# Supplementary Note: Side-chain requirements at a phenylalanine-centred site on a DUF1844 domain-containing protein

## The site and the starting complex

The most distinctive feature of this site is a phenylalanine that directly follows a proline and presents a broad aromatic surface to the binder. Around it lie further nonpolar side chains, several polar ones, and a few charges of both signs. The target is a DUF1844 domain-containing protein from Alphaproteobacteria, and the binder is an 83-residue helical minibinder.

Target sequence: MSPDSSNEPVDVRLTADEALVLFDLLSRWTEGADVARPTPEMFETSAEPIALVGLLSQLQKQLVAPFERDFAEQVDRARARLMASYGEDFQLGA

Starting binder sequence: SFKKEIRKLIKILKKLDDSPVVKEMIKVLTDILDNPEDAYNKKQYQKVAKQVIKNYDLSEEEVEELLKGMPSSIQSFIKRFLQ

Computed backbone of the complex, before any changes:
């Protein structure tokens, strides 16, 4: 038993739509061919992509939808619902 | 044979946990046994095997057995993550 409390797990709550869109994005960045992905300069260190891979692993352990034949359609609908709620022109940092 | 590889992965999955994702992976693999030579079904096996190797703590022997059912290029790629 480690005394280092900084390693305790943290629970994060996502909606189903958020989880699907995030899973799809991280899967494409990690395993996709011919996919635009962040350049190393967009990260401060390698710690950030390491954390993203860890998040993908947790999503892979919880989401059943990626094994369904209509997964791409489910992602498209999740995208549409999020954009309807927050705007098609939503941008990080704006 | 490829059917043997599919059955080995099902055995491994049954030892993991009772989560909905593990149950779905078992169902996908069980359905593949009806037509294992179909190209889509071969890709489904590879997808399940890769996720199991990546996300669960398997013995080296279990990993090597699962990799035998994959193209050599995929084996090399996955082995880099295990090293």
């Amino acid at each position: 038993m480690s005394p280092d409390s900084s390693n305790e797990p943290v629970d994060v709550r996502l909606t189903a739509d958020e989880a699907l869109v995030l899973f799809d994005l991280l899967s494409r960045w990690t395993e996709g061919a011919d996919v635009a992905r962040p350049t190393p300069e967009m990260f401060e260190t390698s710690a950030e992509p390491i954390a993203l891979v860890g998040l993908l692993s947790q999503l892979q352990k919880q989401l059943v939808a990626p094994f369904e034949r209509d997964f791409a359609e489910q992602v498209d609908r999740a995208r549409a619902r999020l954009m309807a709620s927050y705007g098609e022109d939503f941008q990080l940092g704006a | 044979s490829f059917k043997k590889e599919i059955r080995k992965l099902i055995k491994i999955l049954k030892k993991l946990d009772d989560s909905p994702v593990v149950k779905e992976m078992i169902k996908v693999l069980t359905d593949i046994l009806d037509n294992p030579e179909d190209a889509y079904n071969k890709k489904q096996y590879q997808k399940v095997a890769k996720q199991v190797i990546k996300n669960y703590d398997l013995s080296e022997e279990e990993v090597e057995e699962l990799l035998k059912g994959m193209p050599s290029s995929i084996q090399s790629f996955i082995k880099r993550f295990l090293q």

The phenylalanine is target F67. In the starting complex, binder helix 2 supplied V21 against target K61, Q62 and L63, E24 against V64 and F67, and M25 against F67. Binder helix 3 supplied most of the rest: Y40 lay on target R69, K47 reached P66 and F67, Q51 and K54 met Q60, and N55 bonded to S57 and Q60.

Structures and binding effects alike were computed by a structure prediction model, which scored each interface; nothing was measured. Each candidate was built on the working design, which was replaced only when a candidate was predicted to bind better.

## Helix 3 along the F67 stretch

The first candidate combined Y40G/K50Q on helix 3. In the working design, Y40 lay against target R69, while K50 only grazed E31. The Y40G/K50Q variant was predicted to bind about as strongly, and the working design was kept. Neither G40 nor Q50 held a steady target contact, and binder K47 also lost its contacts with P66 and F67. Why these losses carried no predicted cost is not clear from the contacts.

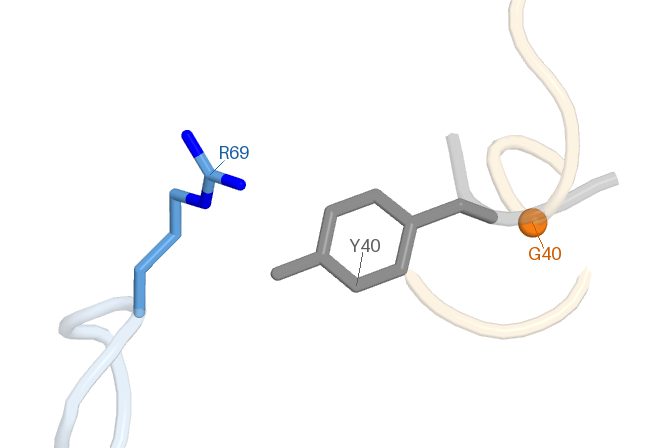
Close-up of Y40G, with the old side chain in gray, the new one in orange and target residue R69 in blue. The close-ups each come from a single predicted structure, whose polar contacts are dashed; some don't hold up in repeat predictions, and the text doesn't count them.

The next candidate carried Q51Y, at a helix 3 position where the glutamine rested on target Q60. Computed Q51Y against the working design came out flat for binding, and the mutation was not adopted. Y51 touched F23 and F67 as well as Q60. The larger aromatic ring found more surface, but that brought no predicted gain.

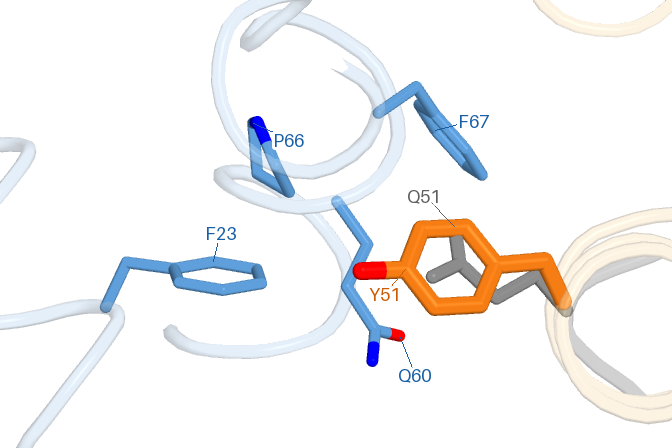
Close-up of Q51Y with target residues F23, Q60, P66 and F67.

Q44F came next. Q44 sits on helix 3 near target F67, which it only brushed in the working design. Q44F in the binder, when compared with the working design, was predicted to produce much looser binding, and it was set aside. The model did not settle on a reliable placement for the complex, so the contacts of F44 cannot be read and the drop cannot be traced to one of them.

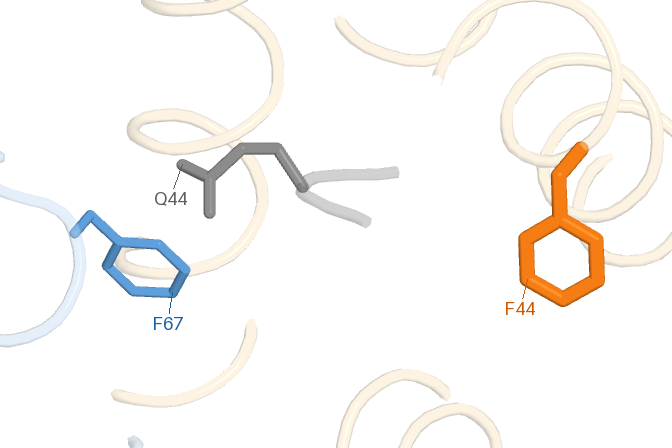
Close-up of Q44F, the variant laid onto the earlier design's pose, with target residue F67.

The following candidate paired V48F/N55G. V48 lay close to target F67 with little real contact, whereas N55 hydrogen-bonded to S57 and Q60, packed against S57 and K61, and bonded to K61 through its own backbone. V48F/N55G on the binder: predicted binding far down against the working design, which stood unchanged. Again no dependable placement emerged. Glycine has no side chain with which to replace the asparagine's bonds, but the bulkier F48 changed at the same time, so the loss cannot be assigned to either.

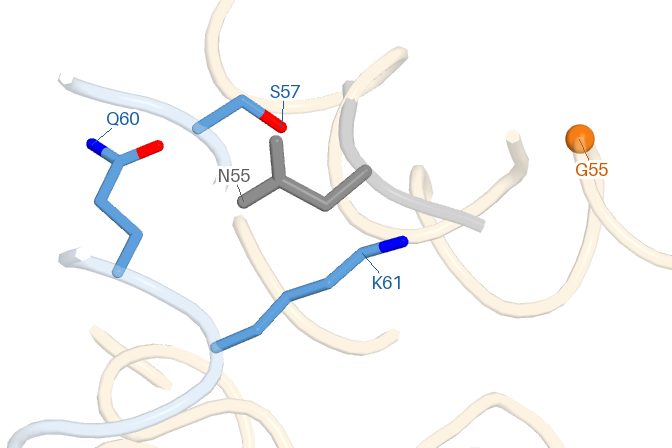
Close-up of N55G, the variant laid onto the earlier design's pose, with target residues S57, Q60 and K61.

## The E31 corner and the L56–Q60 strip

K47R/K54M altered two lysines on helix 3. K47 had bonded to the backbone of target P66 and packed on F67; K54 had bonded to Q60. The K47R/K54M variant was predicted to bind more strongly, and both mutations were carried forward. R47 formed a salt bridge with target E31, and M54 lay against L56 and Q60. Nearby, K50 gained a hydrogen bond to T30. A nonpolar side chain plausibly suits L56 better than a charged one, though the pair was not separated here.

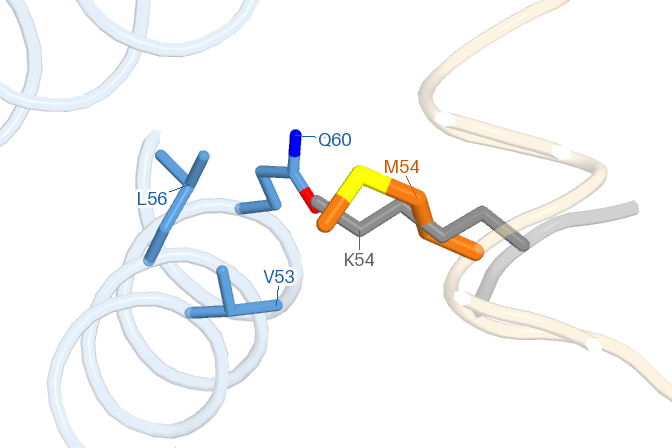
Close-up of K54M with target residues V53, L56 and Q60.

N55I/L82F was then tried on this new working design. N55 still bonded to target S57 and Q60 and packed on K61; L82, on helix 5, had no steady target contact. Computed N55I/L82F against the working design was negative for binding, and neither mutation was kept. I55 retained contact with Q60 and K61 but could not hydrogen-bond through its side chain, a likely contributor. F82 still touched nothing, and the R47 salt bridge with E31 disappeared. The two mutations were not tested apart.

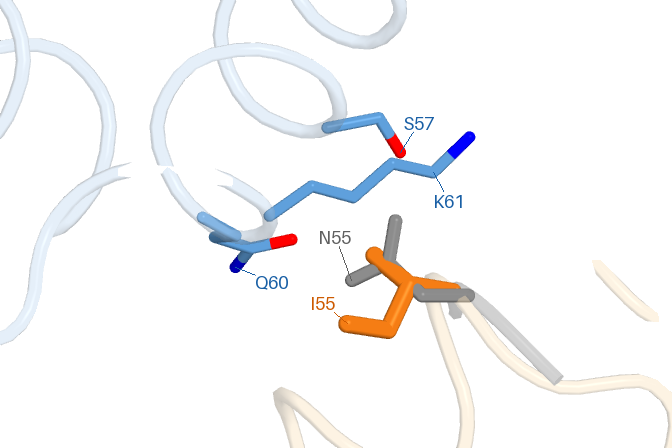
Close-up of N55I with target residues S57, Q60 and K61.

E24D shortened an acid on helix 2 that packed against target V64. E24D in the binder, when compared with the working design, was predicted to produce looser binding, so the glutamate stayed. D24 still met V64, and the listed contacts do not explain the loss.

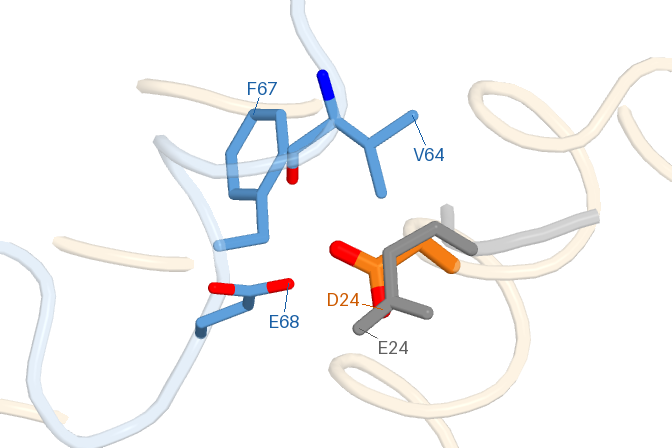
Close-up of E24D with target residues V64, F67 and E68.

M54N revisited the methionine that packed on target L56 and Q60. M54N on the binder: predicted binding down against the working design, which kept M54. N54 held no steady contact. The salt bridge between R47 and E31 and the contacts of K50 with T30 were lost too, while V21 regained K61 and L63 and E24 regained F67. A short polar side chain probably cannot replace methionine's nonpolar contact with L56.

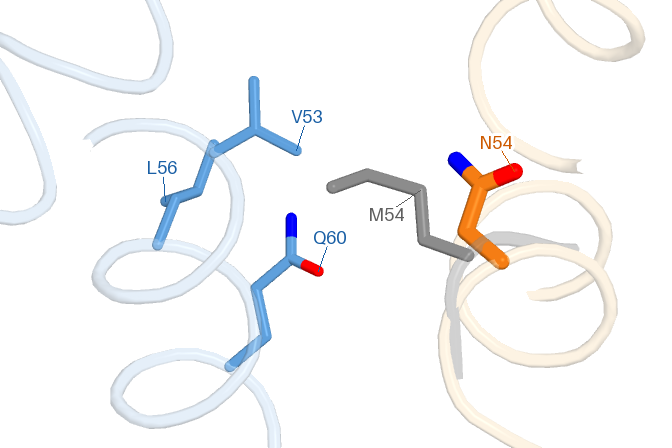
Close-up of M54N with target residues V53, L56 and Q60.

K50H changed the helix 3 lysine that bonded to the backbone of target S27 and T30, and to the T30 side chain. The K50H variant was predicted to bind less strongly, and the lysine was retained. H50 merely skimmed E31. R47 lost its salt bridge and M54 its contacts with L56 and Q60, despite gains by V21 and E24 on helix 2. Histidine is shorter than lysine and carries less positive charge near neutral pH, which may explain the weaker predicted hold here.

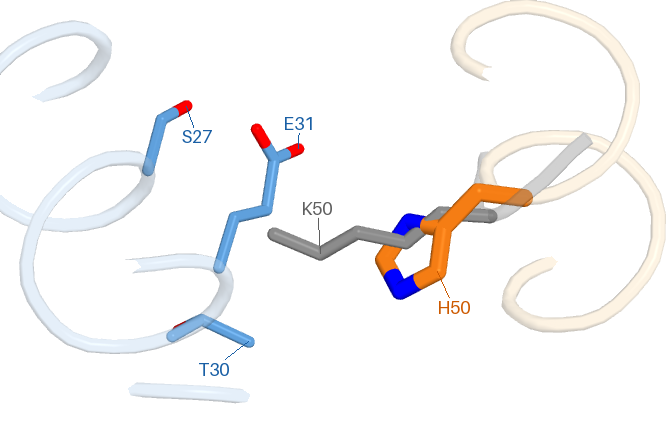
Close-up of K50H with target residues S27, T30 and E31.

## Helix 2 and the middle of helix 3

M25L/Q83N joined a helix 2 mutation to one at the binder's C-terminal end. M25 packed on target F67; Q83 came near M1 without settling on it. Computed M25L/Q83N against the working design was flat for binding, and the design was left as it was. L25 kept the contact with F67, as one nonpolar side chain can often stand in for another, while N83 touched nothing steadily.

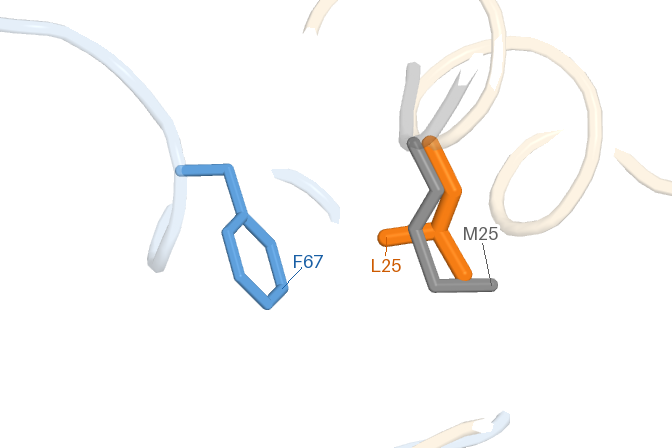
Close-up of M25L with target residue F67.

V48A trimmed a helix 3 side chain that now packed on target F67. V48A in the binder, when compared with the working design, was predicted to produce much tighter binding, and it was carried forward. A48 still met F67, R47 now packed there as well, and K50 formed a salt bridge with E31. The smaller side chain may have let its neighbours approach more closely.

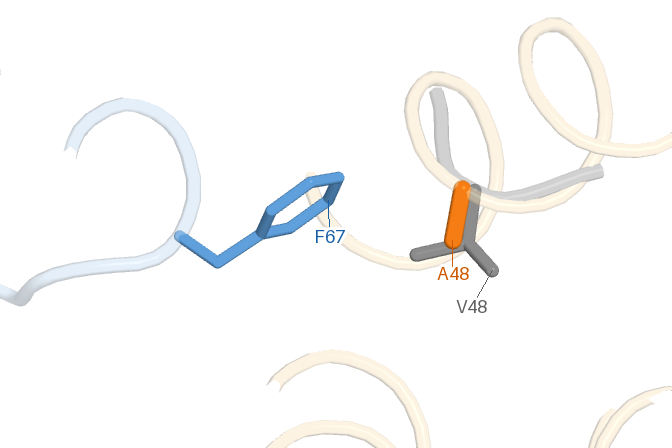
Close-up of V48A with target residue F67.

Q51M was made on the design carrying A48. Q51 there bonded to the backbone of target Q60 and packed on Q60 and F67. Q51M on the binder: predicted binding flat against the working design, and Q51 remained. M51 gave up the hydrogen bond but touched K61 in addition to Q60 and F67. Binder E24 also came near target E68, an unfavourable pairing of like charges. Gains and losses may simply have offset each other.

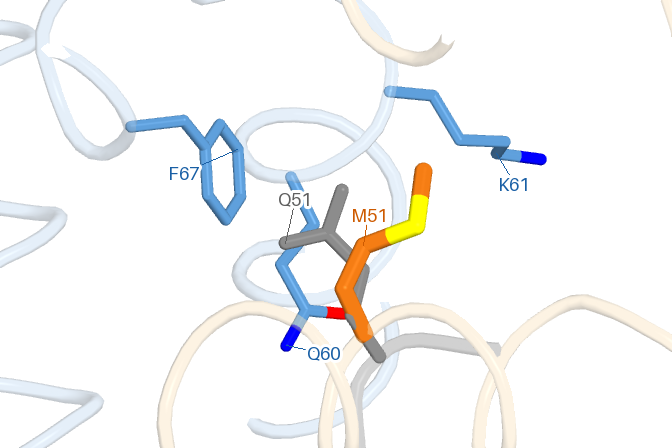
Close-up of Q51M with target residues Q60, K61 and F67.

V21I enlarged a helix 2 side chain that packed on target Q62. The V21I variant was predicted to bind less strongly, and the valine was kept. I21 moved to K61, L63 and V64 instead. It touched more residues, not fewer, so the contacts leave the predicted loss unexplained.

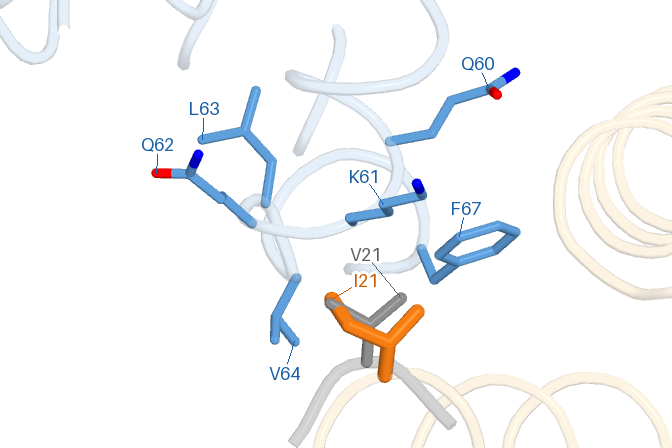
Close-up of V21I with target residues Q60, K61, Q62, L63, V64 and F67.

## Helix 5 and the surrounding contacts

F81K placed a charge on helix 5, where F81 had packed on target V53. Computed F81K against the working design was strongly negative for binding, and the phenylalanine stayed. K81 reached nothing steadily. K50 lost its salt bridge with E31, and S73 its bond to the E31 backbone, although Y40, Q44 and R47 gained contacts. A charged side chain is probably a poor substitute for an aromatic one beside a valine.

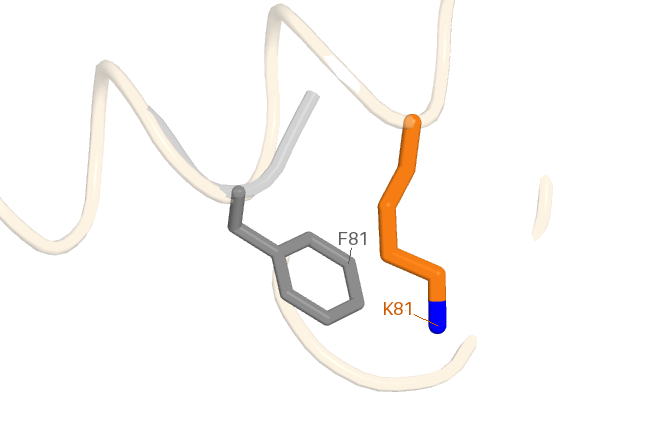
Close-up of F81K, the old binder laid onto the new pose; no target residue is close enough to be drawn.

Q51T returned to the middle of helix 3, where Q51 bonded to the backbone of target Q60 and packed on Q60 and F67. Q51T in the binder, when compared with the working design, was predicted to produce tighter binding, and T51 was carried forward. T51 touched only Q60, but R47 now also packed on P66 and F71, and V21 on K61. The smaller side chain may have left more room for those neighbours.

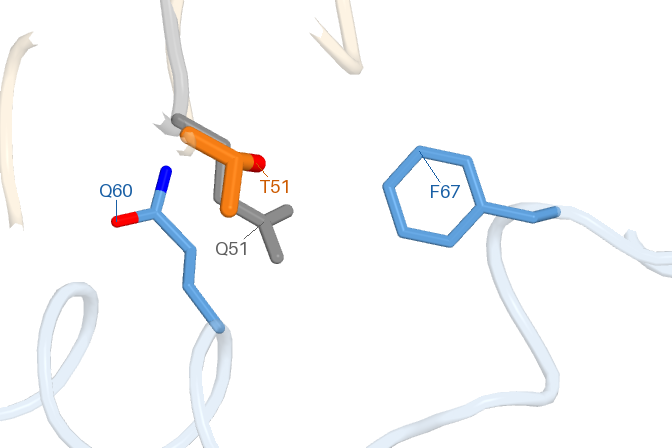
Close-up of Q51T with target residues Q60 and F67.

Q44F/S73H paired helix 3 with helix 5. Q44 now bonded to the backbone of target F67; S73 bonded to the backbone of E31 and packed on G32. Q44F/S73H on the binder: predicted binding down against the working design, which was unchanged. F44 packed on F67 without the hydrogen bond, while H73 kept its bond and added contact with E31. Binder E24 also came close to the like-charged E68. Losing the bond at position 44 may have contributed, but the pair leaves this open.

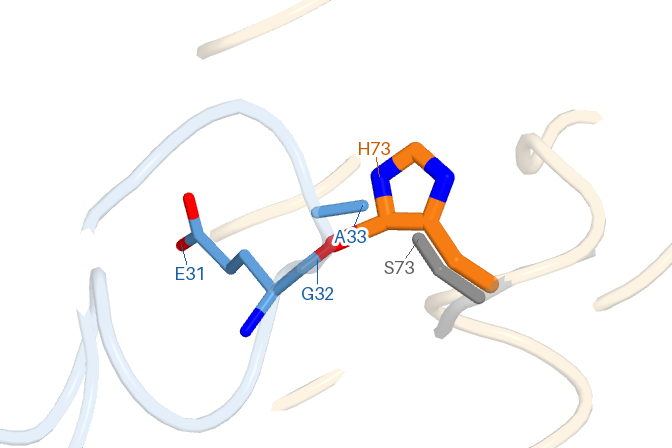
Close-up of S73H with target residues E31, G32 and A33.

K50F replaced the lysine that bonded to target S27 and T30 and formed a salt bridge with E31. The K50F variant was predicted to bind less strongly, and K50 was kept. F50 packed on T30 and E31, but an uncharged ring cannot pair with the glutamate's charge, which probably contributed. M54 also lost L56 and Q60.

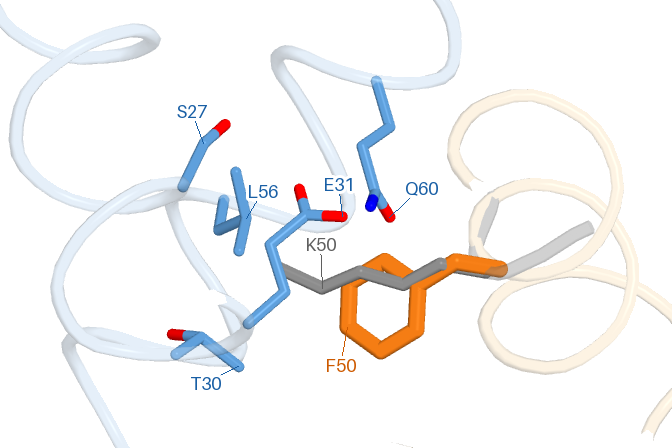
Close-up of K50F with target residues S27, T30, E31, L56 and Q60.

N55Q lengthened by one carbon the side chain that bonded to target S57 and Q60 and packed on S57 and K61. Computed N55Q against the working design was strongly negative for binding, and the asparagine remained. Q55 kept both bonds and added one to the S57 backbone, yet V21 lost K61 and L63, and K50 no longer packed on E31. The extra length may have disturbed the surrounding fit.

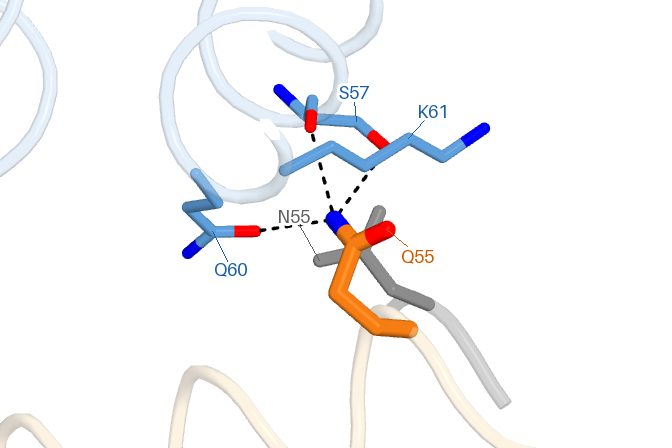
Close-up of N55Q with target residues S57, Q60 and K61.

E5K reversed a charge on helix 1, away from any steady target contact. E5K in the binder, when compared with the working design, was predicted to produce equivalent binding, and it was not adopted. K5 touched nothing either, which fits the flat result, although K50 lost its bond to the S27 backbone.

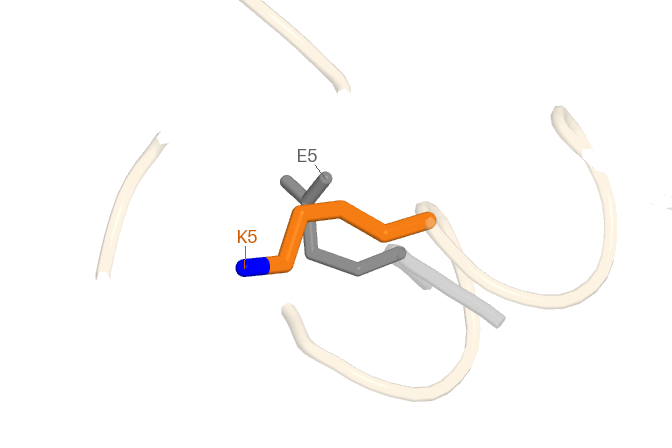
Close-up of E5K; no target residue is close enough to be drawn.

## The resulting complex

The best design overall was the Q51T candidate, which carries K47R/V48A/Q51T/K54M relative to the start and is predicted to bind far more strongly.

Final binder sequence: SFKKEIRKLIKILKKLDDSPVVKEMIKVLTDILDNPEDAYNKKQYQRAAKTVIMNYDLSEEEVEELLKGMPSSIQSFIKRFLQ

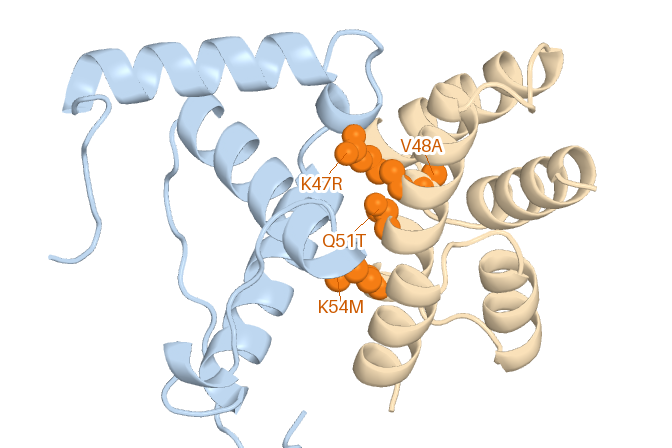
The whole final complex, target in pale blue and binder in pale orange, with the side chains that differ from the start shown as orange spheres.

## What this target wants from a binder

The predictions favor a helix that lays small side chains over the centre of the site and longer ones around it. At position 48, alanine was favored over valine beside target F67; phenylalanine appeared only in a poor pair. At 51, threonine was favored over glutamine, while tyrosine and methionine offered no predicted gain despite wider contact. In the final model, R47 spans F23, P66, F67 and F71, though its own contribution was never isolated.

Position 50 appears to need a long, positively charged side chain for S27, T30 and E31. Histidine and phenylalanine were both predicted to weaken binding, although glutamine was neutral in a pair made before the lysine had engaged. Position 54 favors methionine over asparagine against L56 and Q60. Position 55 favors asparagine for S57 and Q60: glutamine fared much worse alone, and glycine and isoleucine fared poorly in pairs.

On helix 2, the predictions favor valine at 21 and glutamate at 24, while either methionine or leucine appears acceptable at 25. On helix 5, F81 should stay aromatic, or at least not become lysine, beside V53. Phenylalanine at 44 is best avoided. More broadly, contact count was a poor guide here: several side chains that touched more of the target brought no predicted benefit.